The target is a thioesterase from Pseudomonadota.

Target sequence: MRRLSRIAETLEVDVAFHDVDMMGVVWHGQYLRYLENARWALMNRIGYGFEVILASGFVWPVIECHVRYVRPARFGDRLSVQASLVEWENRLAVNYLVADARTGERVARGRTVQVAVDRGSGAMQFASPPDFLRAVRKVLAGPTEPPA

Starting binder sequence: MTAEELDDKLDDMLKPRDKIMWSGDEVEVERKGVEFVVDVKTLKIEANGDDEDLKNIILQAIEEVKNE

Predicted starting complex, target first:
């Protein structure tokens, strides 16, 4: 009954030496890169990846980004980064869970909101483009991944 | 109350391995395969199983957000 994550994708990431600050923990800004990579994996699963977007005539700027840091992650940790599509009709909203891949403990949580902007006119779209909505609805019509 | 307010409250009260997410007017919480979904407009709670501790945490969080 995992209805809020019906459209989701998960990446596993090894925390690299260059991801950490001088305190030995992942720098808070590095999480944005983890989130972005997971979001691209999610968009690829939907069939609305980079090449499709590039051809669409729209751009999708991030207009909101929120991250809550729950527990530190350190060099050598393995993280699970799940991106879940939670809004699509007027905005592209994604919620994120970063967890320790070995323990399952929450490390960080996030949310991004993107809006379609017509590349030619620069106009922000109130309703998401029909191509995006069709891609999402096609995934919703198929089976969803059951909870673990 | 909003789903985000309840989500924030629950995040402080849940065990480290508990899962939580919100969207629209709903908050979903999961522990060991047991899922609870709270509608913050109606305060209706749906669950796919039993976990008394998690249920009590959710009820307590709802009351705390209402009193803020």
């Amino acid at each position: 009954m995992r209805r809020l994550s019906r459209i989701a994708e998960t990446l596993e990431v090894d925390v690299a030496f260059h991801d950490v600050d001088m305190m030995g923990v992942v720098w808070h800004g590095q999480y944005l890169r983890y989130l972005e990579n997971a979001r691209w994996a999610l968009m690829n699963r939907i069939g609305y990846g980079f090449e499709v977007i590039l051809a669409s005539g729209f751009v999708w700027p991030v207009i909101e980004c929120h991250v809550r840091y729950v527990r530190p992650a350190r060099f050598g940790d393995r993280l699970s980064v799940q991106a879940s599509l939670v809004e699509w009709e007027n905005r592209l909203a994604v919620n994120y869970l970063v967890a320790d891949a070995r323990t399952g403990e929450r490390v960080a949580r996030g949310r991004t909101v993107q809006v379609a902007v017509d590349r030619g006119s620069g106009a922000m779209q109130f309703a998401s483009p029909p191509d995006f909505l069709r891609a999402v609805r096609k995934v919703l019509a198929g089976p969803t991944e059951p909870p673990a | 109350m909003t789903a985000e307010e309840l989500d924030d409250k629950l995040d402080d009260m849940l065990k480290p391995r508990d899962k939580i997410m919100w969207s629209g007017d709903e908050v979903e919480v999961e522990r060991k395969g047991v899922e609870f979904v709270v509608d913050v407009k109606t305060l209706k709670i749906e669950a796919n199983g039993d976990d008394e501790d998690l249920k009590n945490i959710i009820l307590q969080a709802i009351e705390e957000v209402k009193n803020e």

All structures and binding changes described here are computational predictions, not measurements.

## Design 1: L14Q

L14Q is predicted to be strongly deleterious relative to the starting binder, our first reference. L14 sits in a binder loop and only grazes target R106, yet the glutamine variant cannot be placed reliably on the target. That faint contact does not explain the loss; the leucine may instead support the binder's own shape.

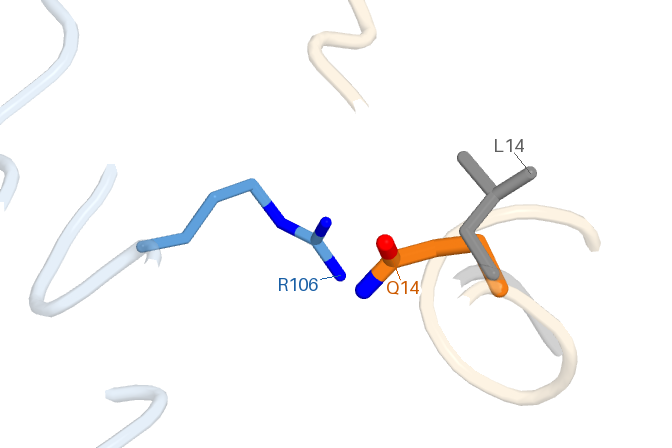
L14Q overlaid on the reference pose near target R106, with the old side chain gray, the new one orange and target residues blue. The close-ups each come from a single predicted structure, whose polar contacts are dashed; the description keeps to bonds found in a majority of the models.

## Design 2: K19F

K19F is expected to make little difference, so the reference stands. In the binder's first strand, K19 brushes target R2 and L97, whereas phenylalanine rests against L97. This hydrophobic pairing brings no evident advantage.

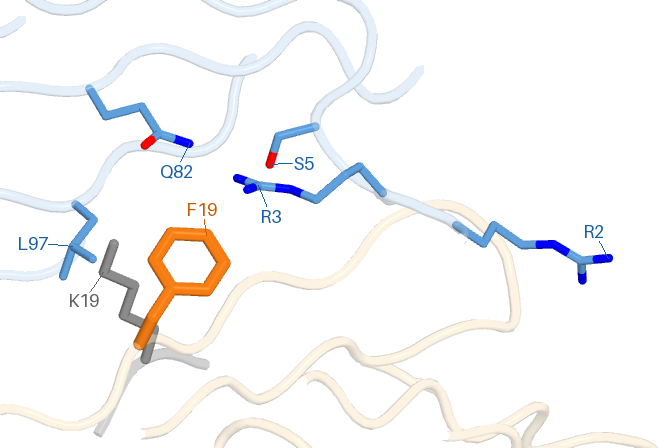
K19F with target R2, R3 and L97.

## Design 3: V37Y

The prediction for V37Y is neutral, and it is not kept. Both side chains lie against target R3 from the binder's third strand. Binder S23 also trades a hydrogen bond to the target's V86 backbone for one to E87. There seems to be room for a ring at position 37, but no reward.

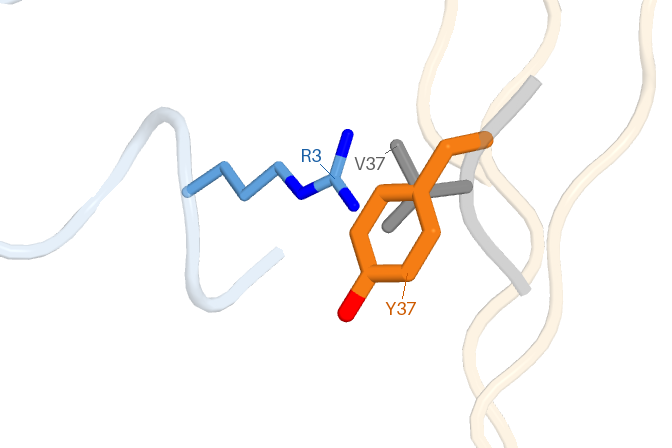
V37Y beside target R3.

## Design 4: D18T

D18T is expected to hurt badly and is dropped. Binder loop residue D18 hydrogen-bonds to target R106 through its backbone; with threonine, the binding pose becomes uncertain. Since threonine has the same backbone groups, the aspartate may matter for its charge or for shaping the loop.

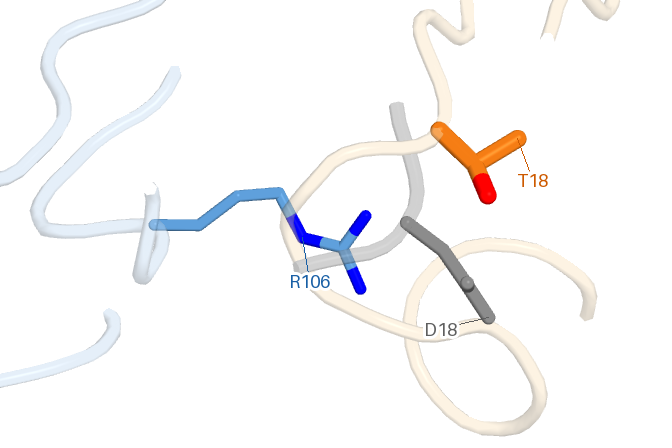
D18T beside target R106.

## Design 5: E30D

E30D is predicted to be neutral, leaving the reference unchanged. E30, on the binder's second strand, forms a salt bridge with target R2, while the shorter aspartate makes no lasting contact. Binder D12 also loses its bridge to target R68. Neither pairing appears essential.

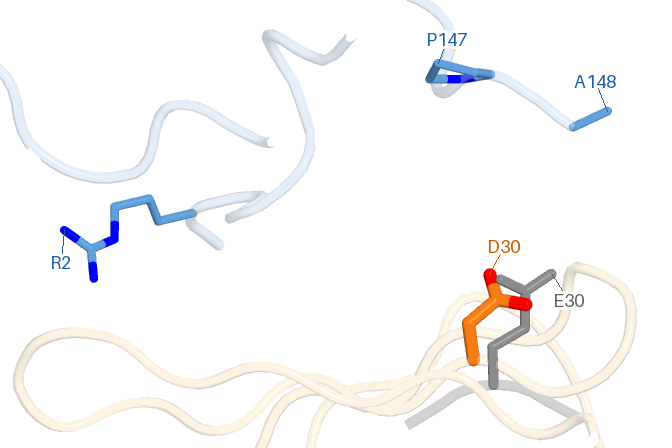
E30D with target R2, P147 and A148.

## Design 6: D11R

A large deleterious effect is predicted for D11R, which is discarded. From the binder's first helix, D11 forms salt bridges with target R68, R106 and R109. The arginine variant has no dependable pose, plausibly because a positive charge is repelled by this basic cluster.

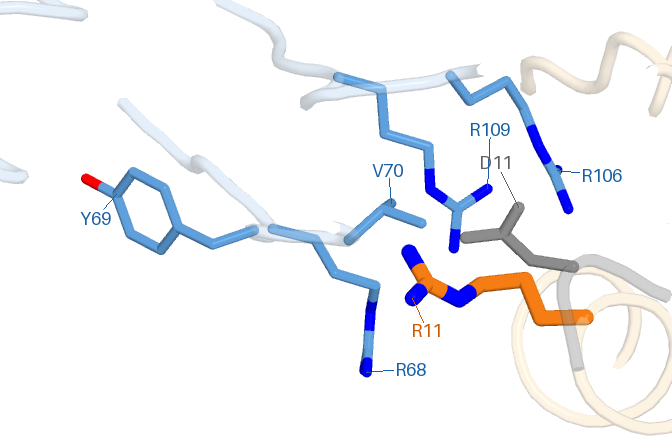
D11R with target R68, R106 and R109.

## Design 7: D7E

D7E is expected to hurt, so D7 stays. Glutamate preserves this helix position's salt bridge with target R109 and also leans against that arginine, while binder E26 loses touch with target L4. These contacts do not clearly explain the decline.

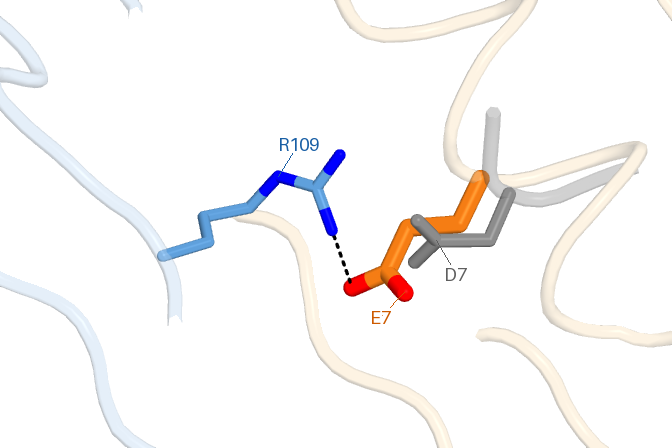
D7E beside target R109.

## Design 8: D11L

D11L is predicted to be deleterious and is set aside. Leucine cannot form the aspartate's salt bridges with target R68, R106 and R109, and the complex has no reliable pose. Together with D11R, this suggests that the site needs a negative charge.

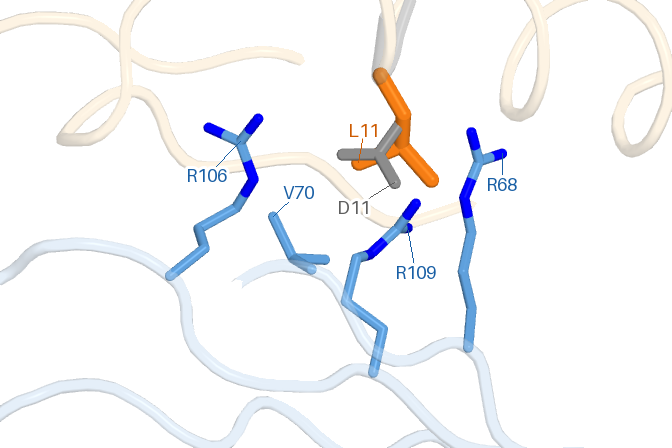
D11L overlaid on the reference pose, with target R68, V70, R106 and R109.

## Design 9: D11E

D11E is expected to help and becomes the reference. Glutamate retains the salt bridges to target R106 and R109 and lies against R68 and V70, although the R68 bridge and a backbone hydrogen bond to R106 disappear. Elsewhere, binder S23 switches its hydrogen bond from target V86 to E87, and binder W22 slips off target R111. The longer side chain may fit the arginine cluster better while preserving the charge that leucine and arginine lack.

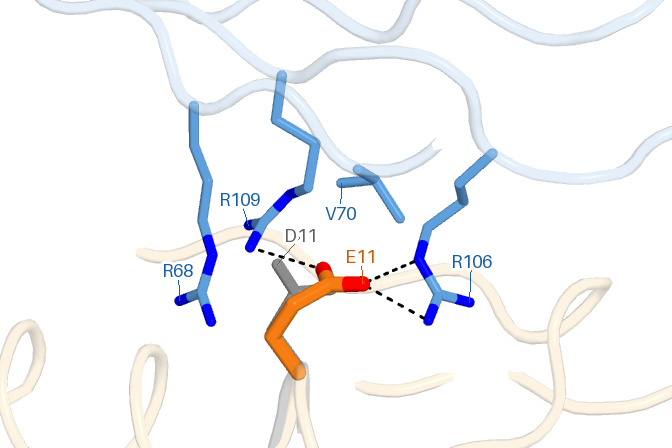
D11E with target R68, V70, R106 and R109.

## Design 10: E28K

Against the D11E reference, E28K is predicted to be deleterious, and it is not adopted. E28, on the binder's second strand, touches target R3 and L4 and hydrogen-bonds to their backbone. Lysine keeps only the L4 contact, probably because it cannot accept those hydrogen bonds and is poorly suited to an arginine-rich segment.

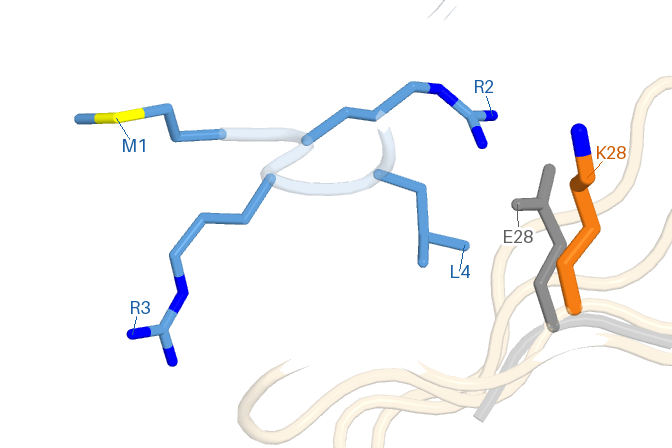
E28K with target M1, R2, R3 and L4.

## Design 11: E30D

Tested again with D11E present, E30D is still expected to have no real effect and is left out. Binder E30 now has no persistent target contact, and aspartate merely skims target R2. The position looks peripheral.

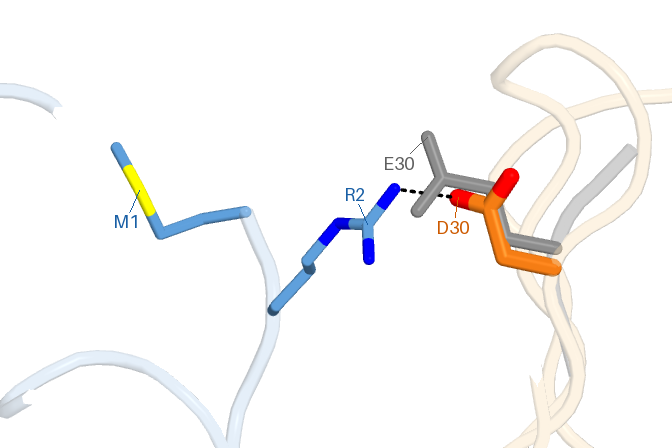
E30D near target M1 and R2.

## Design 12: S23G

S23G is predicted to be beneficial and joins D11E in the reference. At the end of the binder's first strand, S23 rests against target L4 and V86 and hydrogen-bonds to E87. Glycine makes only light contact, but the backbone of binder G24 now bonds to E87, and binder W22 regains target R111. Removing the side chain may let the strand and following loop settle more comfortably.

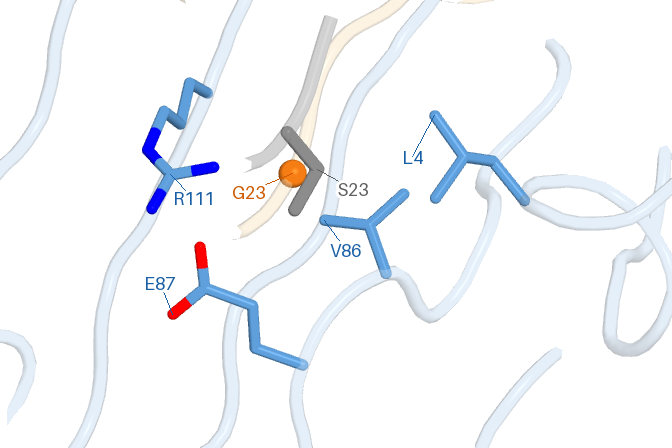
S23G with target L4, V86, E87 and R111.

## Design 13: M21S

M21S is expected to hurt severely, so methionine remains. From the binder's first strand, M21 nestles among target L4, S5, S84 and N95. Serine only grazes target L4 and R109, and binder G24 loses its bond to target E87. The small polar side chain probably leaves this recess unfilled.

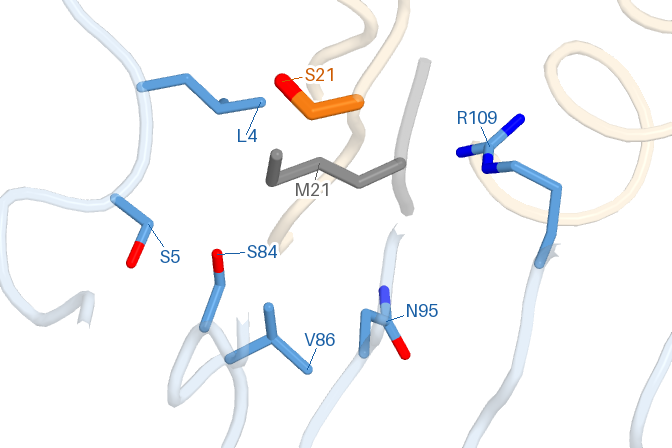
M21S with target L4, S5, S84, N95 and R109.

## Design 14: K15G

A beneficial effect is predicted for K15G, which is carried into the reference. Lysine and glycine both hydrogen-bond to target R106 through the backbone of this binder loop. Nearby, binder R17 gains a salt bridge with target E105 and contact with G104, while giving up its bond to the T103 backbone; binder P16 also loses a bond to R106. Glycine may ease the loop's geometry, and removing a positive charge near R106 could contribute.

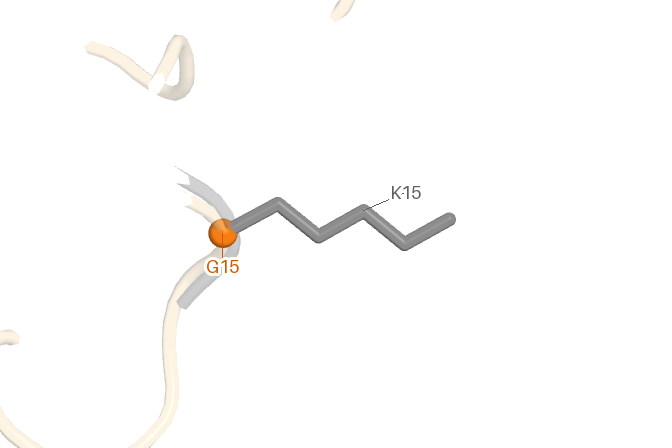
K15G, with no target residue close enough to be drawn.

## Design 15: E35D

E35D is predicted to be neutral and is not retained. On the binder's third strand, either acid forms a salt bridge with target R3, and aspartate also touches M1. Binder D12 loses its bridge to target R68. Side-chain length seems unimportant at position 35.

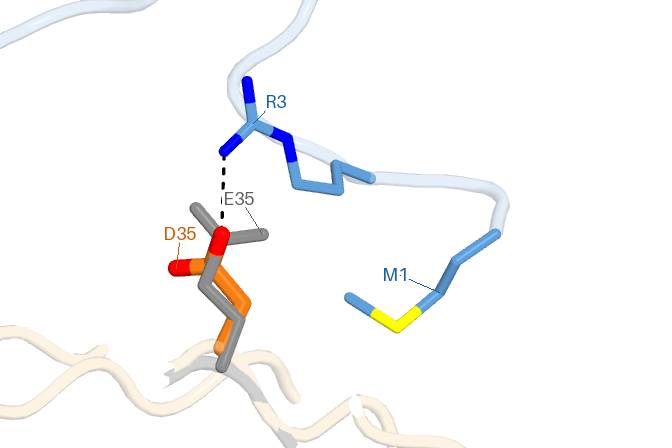
E35D with target M1 and R3.

## Design 16: W22L

W22L is expected to hurt greatly, and the reference holds. Leucine preserves the backbone hydrogen bond from the binder's first strand to target N95 but loses the tryptophan's contact with R111. Binder M21 also leaves target S5, and binder G24 loses its bond to E87. The broad aromatic ring, well suited to lying against arginine, may steady this whole stretch.

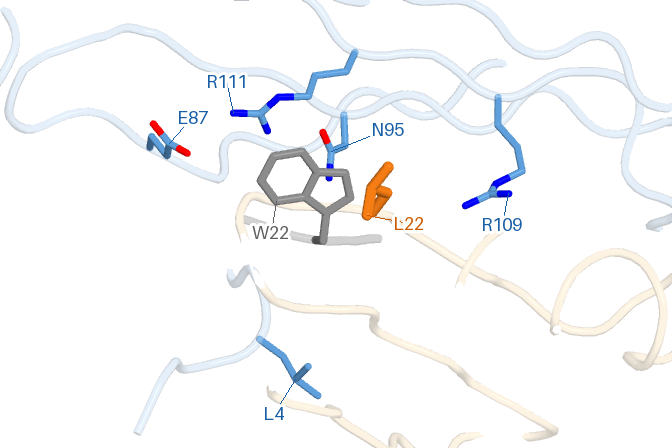
W22L with target N95, R109 and R111.

## The final design and what the target favors

The best design combines D11E, S23G and K15G. It is predicted to bind much better than the starting binder, with a confidently modelled interface.

Final binder sequence: MTAEELDDKLEDMLGPRDKIMWGGDEVEVERKGVEFVVDVKTLKIEANGDDEDLKNIILQAIEEVKNE

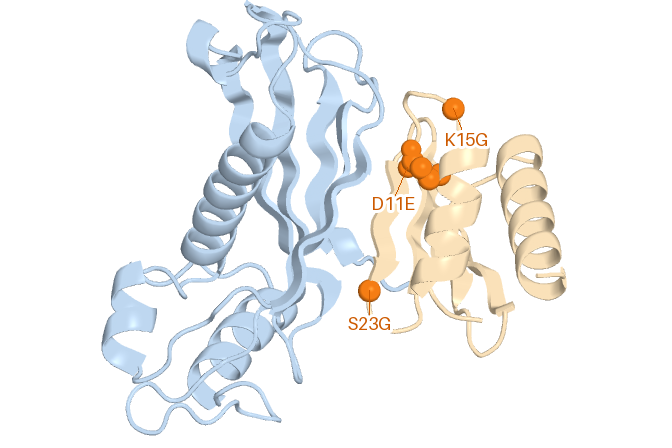
The final complex, with the target pale blue, the binder pale orange and the mutated positions as orange spheres.

The predictions favor an acidic binder helix facing target R68, R106 and R109. Position 11 does best with glutamate and poorly with leucine or arginine, whereas position 7 prefers the shorter aspartate.

In the binder's first strand, the backbone of I20 and W22 hydrogen-bonds to target R109 and N95. The predictions favor a long hydrophobic side chain at 21, methionine, to fill the space by target L4, S5, S84 and N95, and a large aromatic at 22, tryptophan, against R111. Shrinking either is predicted to be very costly.

Glycine is favored at binder positions 15 and 23, where backbone fit seems to matter more than the side chain. L14 and D18 are best preserved despite their modest contacts, and glutamate is preferred to lysine at 28, beside the target's N-terminal backbone. Positions 19, 30, 35 and 37 tolerate the mutations tried without predicted gain.